Engineer: What makes this site hard to bind?

Analyst: It asks for opposite things within a small area. Acidic side chains call for positive charge, yet a basic residue sits close to them and repels it. Nearby lie greasy patches that want nonpolar contact, but only where the shape allows it. A binder has to place charge, grease and bulk correctly all at once.

Engineer: Which protein is it, and where do we start?

Analyst: The target is a MIP18 family-like domain-containing protein from Chloroflexota. The binder is a minibinder of three helices, and helices 1 and 2 make the contacts. Structures and rankings here are all computed, none measured, so any of them may be wrong.

Target: MLNEDMVRAALRNVYDPEIGLNIVDLGLVYNIDVVEEGKRVNIDMTLTTPACPAGPMIIDNAQKEVMTLRDVHPELAETKINLVWTPFWNPSLMSEDAKAELGYF

Starting design: NRRRRVRRLRRKLRELTNLYEYYMSQGPDNENVINYFIRQFRRILREVRRLADDDDDDDEIRRELRDMIREIEDILDILERRRR

Modelled complex:
Amino acid sequence: MLNEDMVRAALRNVYDPEIGLNIVDLGLVYNIDVVEEGKRVNIDMTLTTPACPAGPMIIDNAQKEVMTLRDVHPELAETKINLVWTPFWNPSLMSEDAKAELGYF
Amino acid sequence: NRRRRVRRLRRKLRELTNLYEYYMSQGPDNENVINYFIRQFRRILREVRRLADDDDDDDEIRRELRDMIREIEDILDILERRRR
Repeated sequence: MLNEDMVRAALRNVYDPEIGLNIVDLGLVYNIDVVEEGKRVNIDMTLTTPACPAGPMIIDNAQKEVMTLRDVHPELAETKINLVWTPFWNPSLMSEDAKAELGYF
Repeated sequence: NRRRRVRRLRRKLRELTNLYEYYMSQGPDNENVINYFIRQFRRILREVRRLADDDDDDDEIRRELRDMIREIEDILDILERRRR
């Protein structure tokens, strides 16, 4: 059955093109729900700023990458990306490796 | 820094390898599963090779990158043989 670990792995292929890091390491993914026995995936995610010009592309790429999981889980029918702003993103949400790469010590 | 990038790639490879091993243990070979993992391992191989092109790395980093490349190539060889 499709699980959150597989979804998270797919999301590591999605990058913020301004920063050059994947959205999982950036801490942009707040929640992943796999529901209806793997038929639907709901993702709560944010962007580094509400003004991010790459926002629509990042969201579209996230949806597309998760939907590639249909190759191994043909029951997957839909992925919904919910853009959320609570809490607002801040650098402390990044993984330790991402913080070090970007100079947030 | 480059050490942190290498650690992130190693973690990504470990996650992908764990998923690959789980799905390949689930019964008869499935061509769609095999093709999915071939695509994913080829993607991460490109990332690792890009990072490995820098000759200024210390020996530990160069060894780790070569180890990752070897691991990925071994897995791809297995997957491509099973696809037949």

Engineer: How does the starting design sit on the target?

Analyst: Helix 1 brings a row of arginines to target Asp25, Asp97 and Glu101, while binder Glu15 pairs with target Arg12. Further along, binder Leu19 and Tyr23 reach target Met6 and His73. Helix 2 lays Val33 and Tyr36 near target Val72 and Leu69, with Arg39 and Arg43 pairing with target Asp71 and Glu65.

Engineer: The first design has two mutations: proline in place of Arg4, near the start of helix 1, and alanine in place of Val33 on helix 2. Arg4 lies against target Asp97 and Ala100, and Val33 against target Val72. What happens?

Analyst: It is a far better predicted binder, so both mutations are carried forward. Pro4 now touches target Ala100 and Glu101, and Ala33 keeps Val72. Binder Arg11 loses its salt bridge to target Asp25 but also moves away from the like charge of Arg12. These modest shifts don't explain so large a gain, and the two mutations can't be separated.

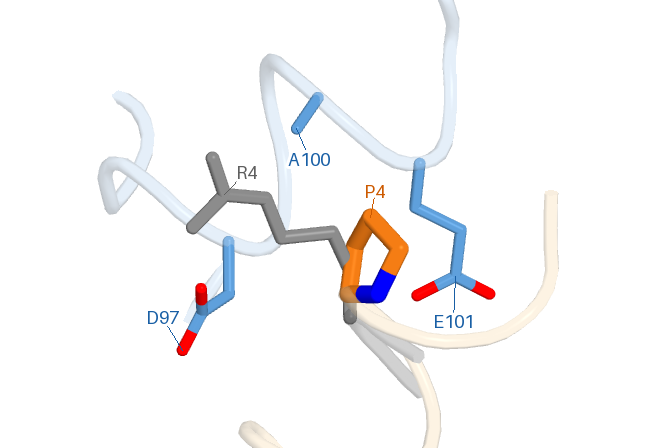
Close-up of proline (orange) in place of Arg4 (gray), with target Asp97, Ala100 and Glu101 in blue. Here and below, any dashes link polar atoms that lie close in one sampled model; the text counts only contacts that most of the models share.

Engineer: Next, phenylalanine in place of Arg11 and phenylalanine in place of Leu19, both on helix 1. Arg11 pairs with target Asp97, and Leu19 nestles against target Asp5 and Met6. Does the added aromatic surface help?

Analyst: This design ranks far lower, and the best design so far stands. The model finds no placement it trusts, so there are no new contacts to read. One mutation gives up a charge facing an acid and the other adds bulk; either could be the cause.

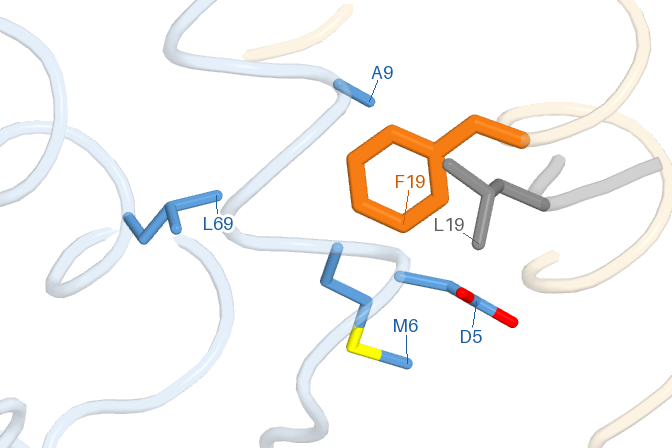
Close-up of phenylalanine in place of Leu19, with target Asp5, Met6, Ala9 and Leu69.

Engineer: Now glutamate in place of Tyr23, toward the end of helix 1. The tyrosine touches target Met6, Val72 and His73, and hydrogen-bonds to His73. What does an acid do there?

Analyst: It makes a better predicted binder, and Glu23 is kept. It still reaches Met6 and Val72 and still hydrogen-bonds to His73. On helix 2, Ala33 gains a backbone-to-backbone hydrogen bond with target Asp71, and Asn32 also meets Asp71. A likely reason is that a smaller, acidic side chain suits a histidine neighbor.

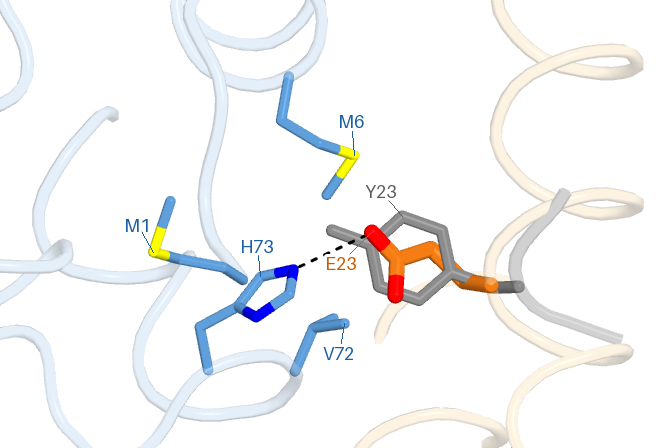
Close-up of glutamate in place of Tyr23, with target Met1, Met6, Val72 and His73.

Engineer: On helix 2, glutamine in place of Tyr36 and lysine in place of Arg39. Tyr36 covers target Met6, Thr68, Leu69, Asp71 and Val72; Arg39 forms a salt bridge with Asp71. How does the pair fare?

Analyst: Far lower in the ranking, so neither mutation is kept. No dependable pose emerges. Lysine preserves the positive charge, so the loss of the broad aromatic ring from a largely greasy patch is the more natural suspect, though the pair leaves that unproven.

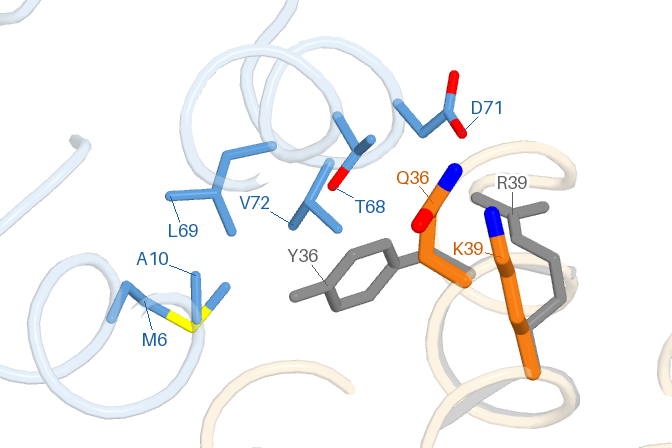
Close-up of glutamine in place of Tyr36 and lysine in place of Arg39, laid onto the earlier design's pose, with target Met6, Ala10, Thr68, Leu69, Asp71 and Val72.

Engineer: Two glutamines next: glutamine in place of Lys12 on helix 1, and glutamine in place of Gly27 in the loop between helices 1 and 2. Lys12 only grazes target Arg12, Asn13 and Tyr15, and Gly27 has no lasting contact.

Analyst: That design is a better predicted binder, and both glutamines are carried forward. Gln12 rests against target Arg12, while the side chain of Gln27 hydrogen-bonds to the backbone of target Val72. Removing a positive charge beside an arginine and adding a polar reach from the loop both make sense, but the credit can't be divided.

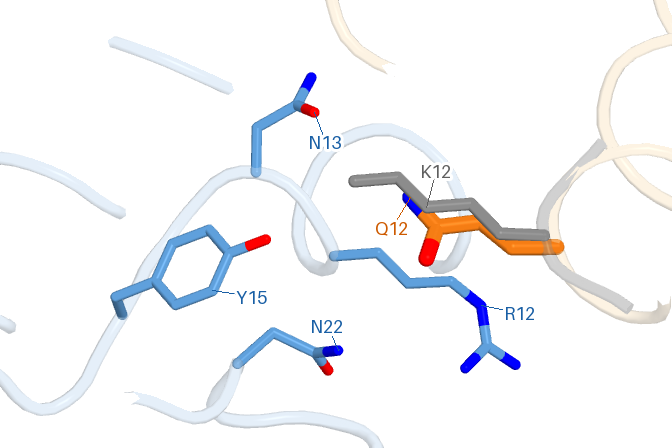
Close-up of glutamine in place of Lys12, with target Arg12, Asn13, Tyr15 and Asn22.

Engineer: Then glutamine in place of Glu15 on helix 1, with leucine in place of Tyr36 on helix 2. Glu15 touches target Ala9 and forms a salt bridge with Arg12; Tyr36 lies over Thr68, Leu69 and Val72.

Analyst: The result is a far poorer predicted binder, and the best design so far is unchanged. The interface can't be placed with confidence. Glutamine lacks the charge that answers Arg12, and leucine is smaller than tyrosine, so either loss may matter.

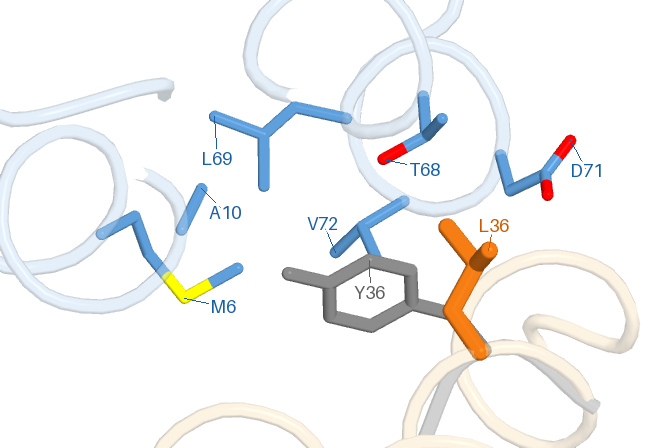
Close-up of leucine in place of Tyr36, laid onto the earlier design's pose, with target Met6, Ala10, Thr68, Leu69, Asp71 and Val72.

Engineer: What about tryptophan in place of Leu19 and asparagine in place of Ala33? Leu19 sits on target Asp5 and Met6. Ala33 touches Val72 and holds the backbone bond with Asp71.

Analyst: It ranks far lower, and both mutations are dropped. Trp19 does spread over target Met6, Ala9 and Leu69, but Asn33 loses the backbone bond, Gln27 loses its hydrogen bond, and Glu15 keeps only its salt bridge. The larger side chains probably disturb a close fit; which one does more is unclear.

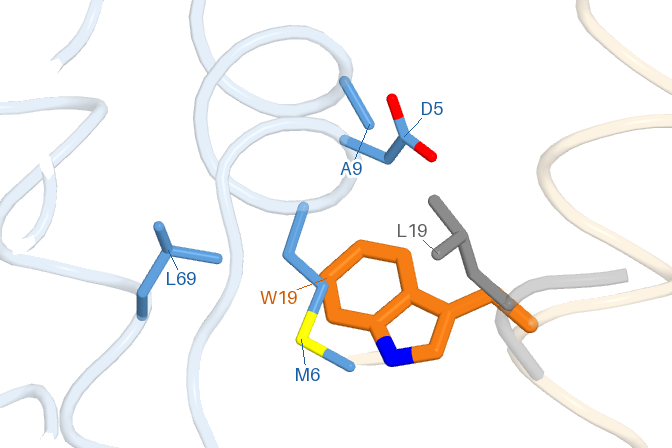
Close-up of tryptophan in place of Leu19, with target Asp5, Met6, Ala9 and Leu69.

Engineer: Away from those helices, glutamine in place of Asp56, in the loop before helix 3, and proline in place of Asp59, at the start of helix 3. Neither aspartate has a lasting contact with the target.

Analyst: The ranking is about the same, and the best design so far is retained. The new residues don't meet the target either, which fits the flat result.

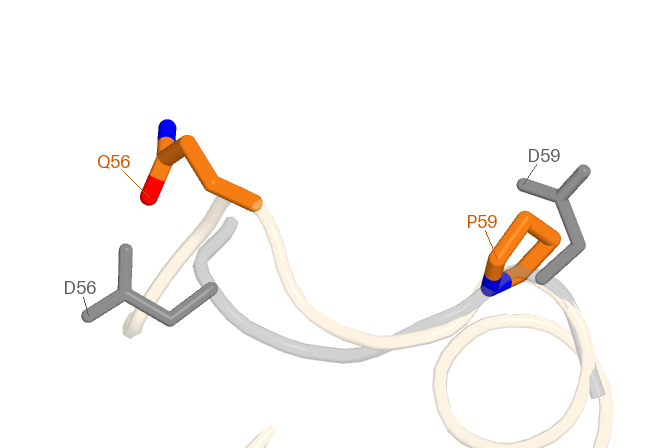
Close-up of glutamine in place of Asp56 and proline in place of Asp59, where no target residue is near enough to be drawn.

Engineer: Back to helix 2, with a single mutation: phenylalanine in place of Ala33. The alanine touches target Val72 and makes the backbone bond with Asp71. Can the site use a ring?

Analyst: Apparently not: this is a far poorer predicted binder, and alanine stays. Phe33 reaches target Val72 and His73, yet the backbone bond with Asp71 is gone, and Glu23 loses its hydrogen bond to His73. The likely reason is size, since a ring needs room that alanine doesn't.

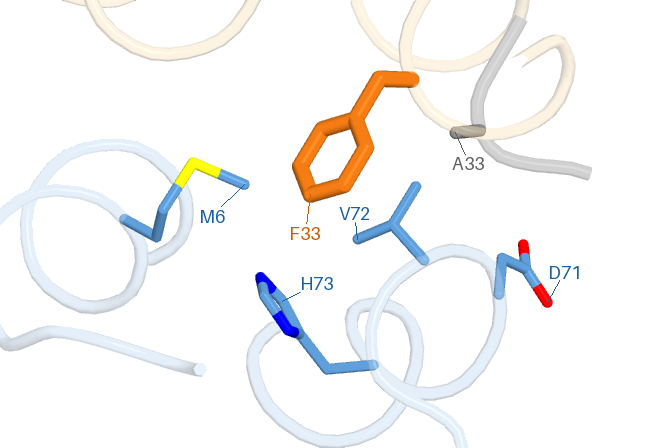
Close-up of phenylalanine in place of Ala33, with target Met6, Asp71, Val72 and His73.

Engineer: Next come histidine in place of Glu15 and glutamine in place of Asn32, the latter early in helix 2. Glu15 pairs with target Arg12 and touches Ala9, and Asn32 lies against Asp71.

Analyst: The design ranks far lower, and neither mutation is adopted. The model offers no reliable contacts. Losing the negative charge opposite Arg12 is a plausible cause, but the change at position 32 came with it.

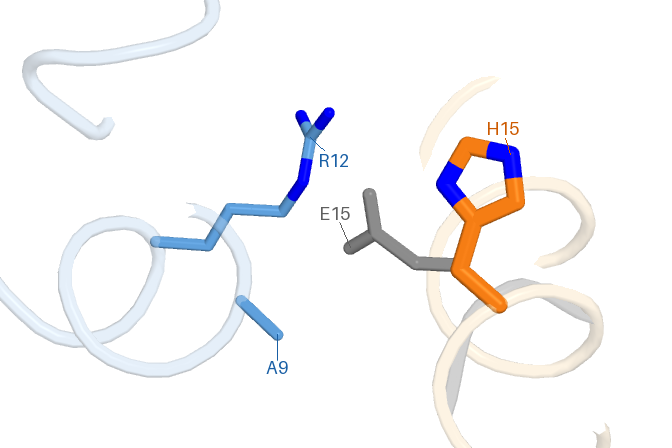
Close-up of histidine in place of Glu15, laid onto the earlier design's pose, with target Ala9 and Arg12.

Engineer: A gentler change: lysine in place of Arg7 on helix 1, where the arginine forms a salt bridge with target Asp97.

Analyst: No real difference in rank, so Arg7 stays. Lys7 makes only slight contact with Asp97. It keeps the positive charge, and binder Arg11 also pairs with that aspartate, which may be why little changes.

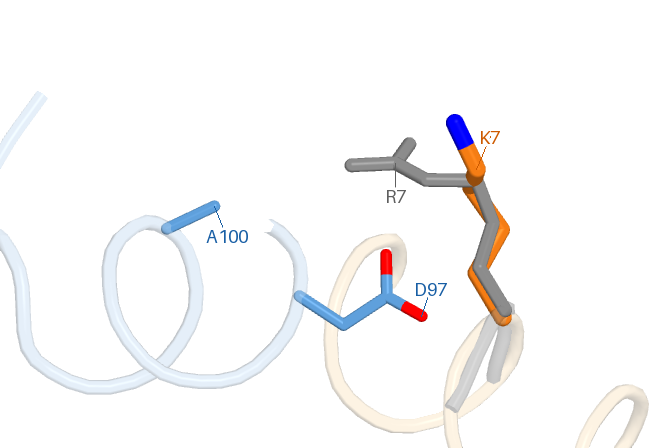
Close-up of lysine in place of Arg7, with target Asp97 and Ala100.

Engineer: Then tyrosine in place of Arg8 on helix 1 and methionine in place of Phe37 on helix 2. Arg8 touches target Leu21 and Asp25 and forms a salt bridge with Glu101, and Phe37 lies on Met6.

Analyst: Together they give a far poorer predicted binder, and the best design so far holds. No trustworthy pose results. Tyrosine can't supply arginine's charge next to two acids, though the loss of the ring at 37 could contribute.

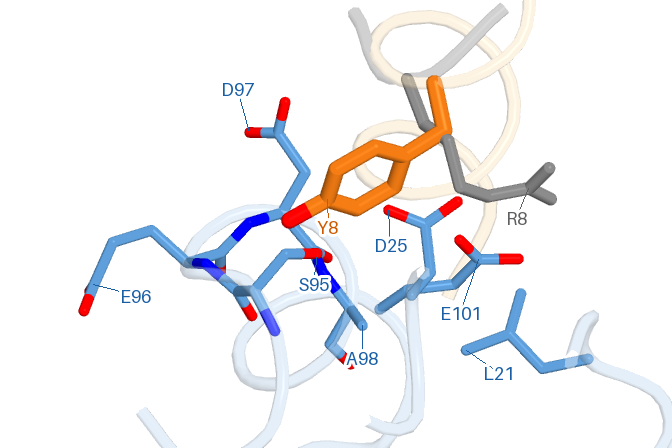
Close-up of tyrosine in place of Arg8, laid onto the earlier design's pose, with target Leu21, Asp25, Ser95, Glu96, Asp97, Ala98 and Glu101.

Engineer: Can we isolate that position? Histidine in place of Arg8, alone, against the same Leu21, Asp25 and Glu101 contacts.

Analyst: On its own, this mutation still drops the design far down the ranking, and Arg8 is kept. His8 hydrogen-bonds to target Asp25, but the salt bridge with Glu101 and the contact with Leu21 disappear. Histidine is shorter and carries positive charge less reliably, which probably costs it here.

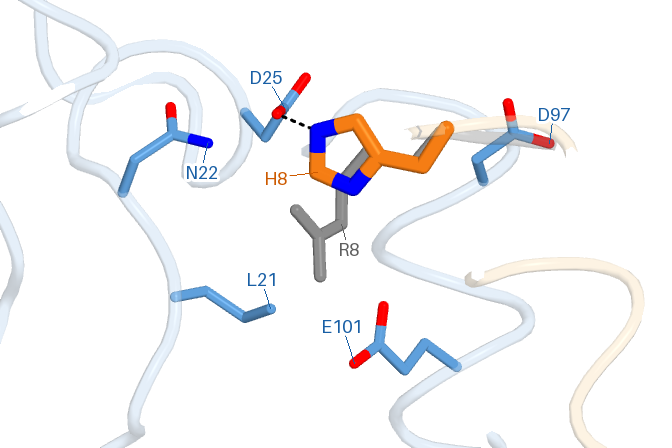
Close-up of histidine in place of Arg8, with target Leu21, Asn22, Asp25, Asp97 and Glu101.

Engineer: Another single mutation: lysine in place of Leu19, which sits against target Asp5 and Met6. One neighbor is acidic, the other greasy.

Analyst: The lysine design is far poorer as a predicted binder, so leucine remains. Its pose is too uncertain to show what Lys19 touches. A likely reading is that the nonpolar contact with Met6 matters more than a charge offered to Asp5.

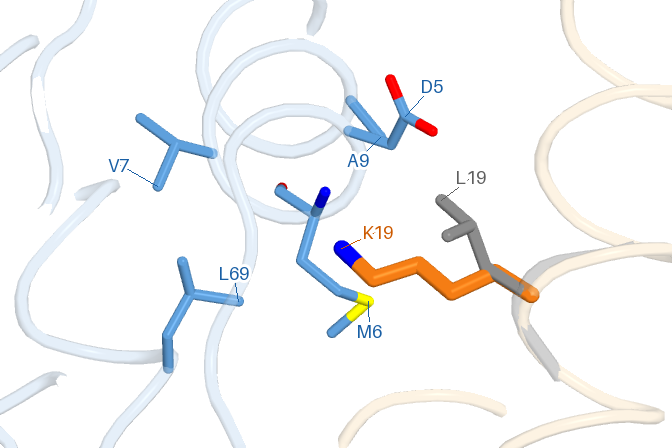
Close-up of lysine in place of Leu19, laid onto the earlier design's pose, with target Asp5, Met6, Val7, Ala9 and Leu69.

Engineer: Now histidine in place of Arg8 together with lysine in place of Arg11. Arg8 has the contacts we've described, and Arg11 pairs with target Asp97.

Analyst: This pair ranks far lower too, and neither is carried forward. Lys11 keeps the salt bridge with Asp97, while His8 again bonds to Asp25 without reaching Glu101. Gln12 and Glu15 also lose contact with target Arg12, apart from the Glu15 salt bridge. The histidine, already costly alone, is the likelier cause.

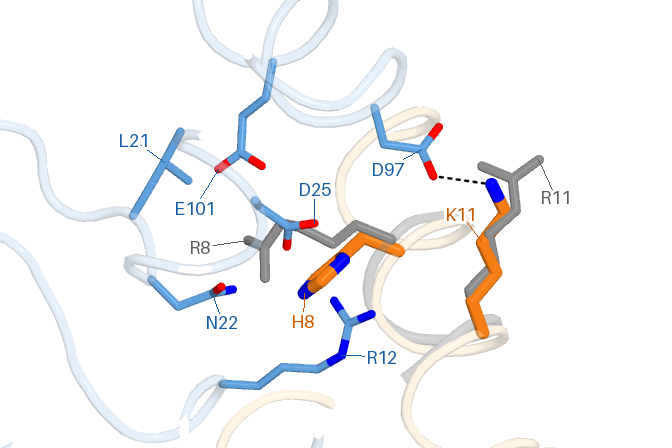
Close-up of histidine in place of Arg8 and lysine in place of Arg11, with target Arg12, Leu21, Asn22, Asp25, Asp97 and Glu101.

Engineer: Next, leucine in place of Gln27 in the loop and methionine in place of Ala33. Gln27 bonds to the backbone of target Val72; Ala33 touches Val72 and makes its backbone bond with Asp71.

Analyst: It is a far poorer predicted binder, and both positions stay as they were. Leu27 finds no lasting partner, and Met33 keeps Val72 but not the backbone bond. Arg11 regains target Asp25, yet that doesn't rescue the design. Leucine's lack of polarity and methionine's size are both reasonable suspects.

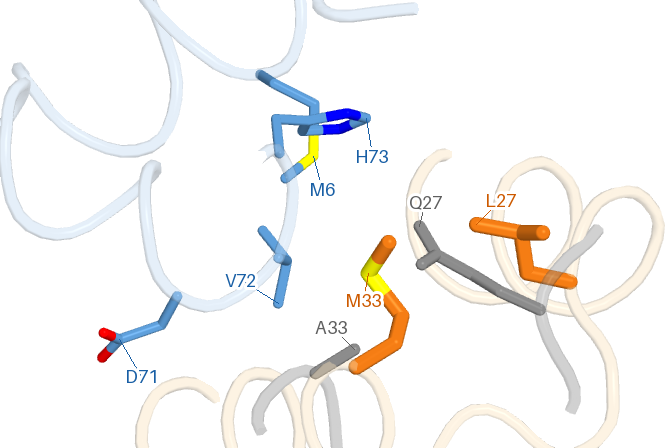
Close-up of methionine in place of Ala33 and leucine in place of Gln27, with target Met6, Asp71, Val72 and His73.

Engineer: Two large aromatics: tryptophan in place of Glu15 and tyrosine in place of Ala33. Glu15 holds target Arg12 and touches Ala9, and Ala33 has the contacts just given.

Analyst: The design falls far down the ranking, and both are rejected. The model can't settle the interface. One mutation removes a charge that suits Arg12, and the other puts bulk where alanine fits; their shares can't be told apart.

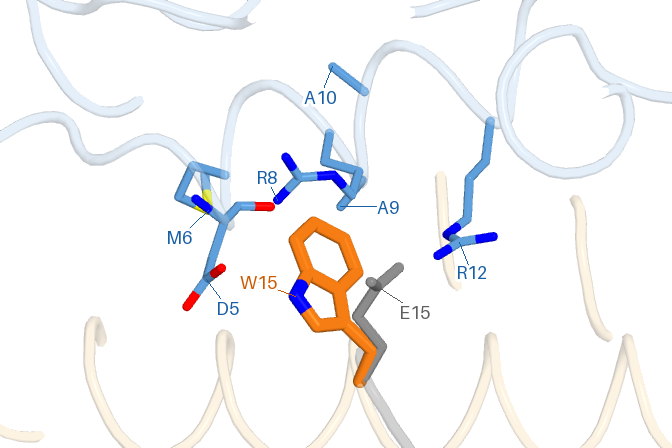
Close-up of tryptophan in place of Glu15, laid onto the earlier design's pose, with target Asp5, Met6, Arg8, Ala9, Ala10 and Arg12.

Engineer: Leucine in place of Arg11, alone. Does that salt bridge with target Asp97 earn its place?

Analyst: Not visibly: the design ranks about level with the best design so far, which is retained. Leu11 scarcely meets Asp97, but binder Arg7 leans further onto it. Arg7 probably covers for the missing charge.

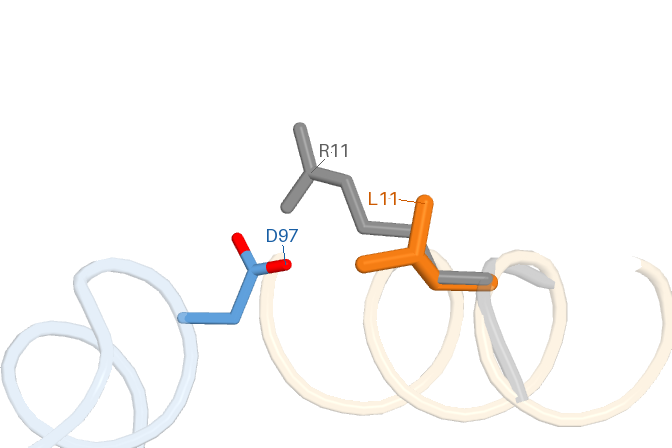
Close-up of leucine in place of Arg11, with target Asp97.

Engineer: And threonine in place of Arg11, a small polar side chain losing the same salt bridge?

Analyst: Again there is no meaningful change, and Arg11 stays. Thr11 has no lasting contact with the target. As with leucine, the likely reason is that Arg7 still supplies positive charge near Asp97.

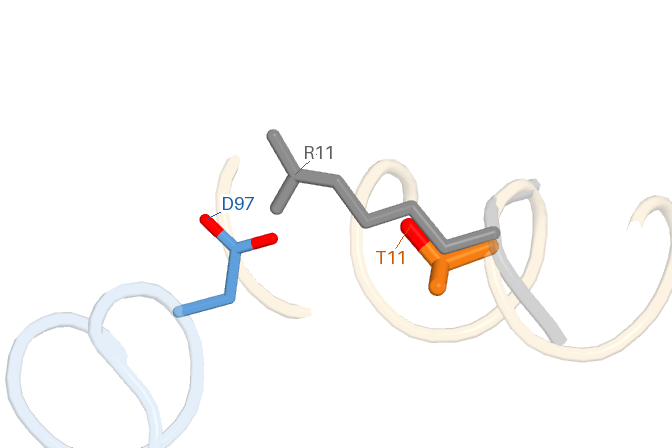
Close-up of threonine in place of Arg11, with target Asp97.

Engineer: Which design finishes on top?

Analyst: The one carrying Pro4, Gln12, Glu23, Gln27 and Ala33. It is a far better predicted binder than the starting design, and its modelled interface is confident.

Final design: NRRPRVRRLRRQLRELTNLYEYEMSQQPDNENAINYFIRQFRRILREVRRLADDDDDDDEIRRELRDMIREIEDILDILERRRR

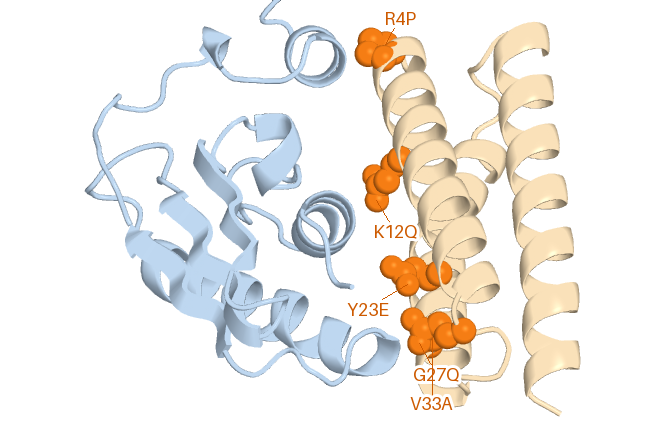
The whole final complex, with the target in pale blue, the binder in pale orange, and the side chains that differ from the start as orange spheres.

Engineer: So what does this target want from a binder?

Analyst: The predictions favor positive charge toward target Asp25, Asp97 and Glu101, but not equally at every position. Arg8 is the firm requirement, since histidine fails there even alone. Position 7 accepts lysine. Position 11 tolerates leucine or threonine, so its charge looks optional while Arg7 remains.

Engineer: And the greasy and tight spots?

Analyst: Position 19 favors leucine against target Met6. Lysine fails alone; phenylalanine and tryptophan fail only in company, so the case against them is weaker. Position 33 favors a small residue beside target Val72 and Asp71: phenylalanine fails alone, and asparagine, methionine and tyrosine all fail in pairs. Tyr36 seems worth keeping over target Leu69 and Val72, though glutamine and leucine were never tried there alone.

Engineer: What about the polar positions?

Analyst: Glutamate at 23 suits target His73 better than tyrosine does. Glutamate at 15 is the sensible partner for target Arg12, though every replacement came with a second mutation. Glutamines at 12 and 27 are favored as a pair, and proline at 4 is favored alongside Ala33. Avoid weakening Arg8, putting bulk at 33 or placing charge at 19, and expect little from changes at 56 and 59, which don't touch the target.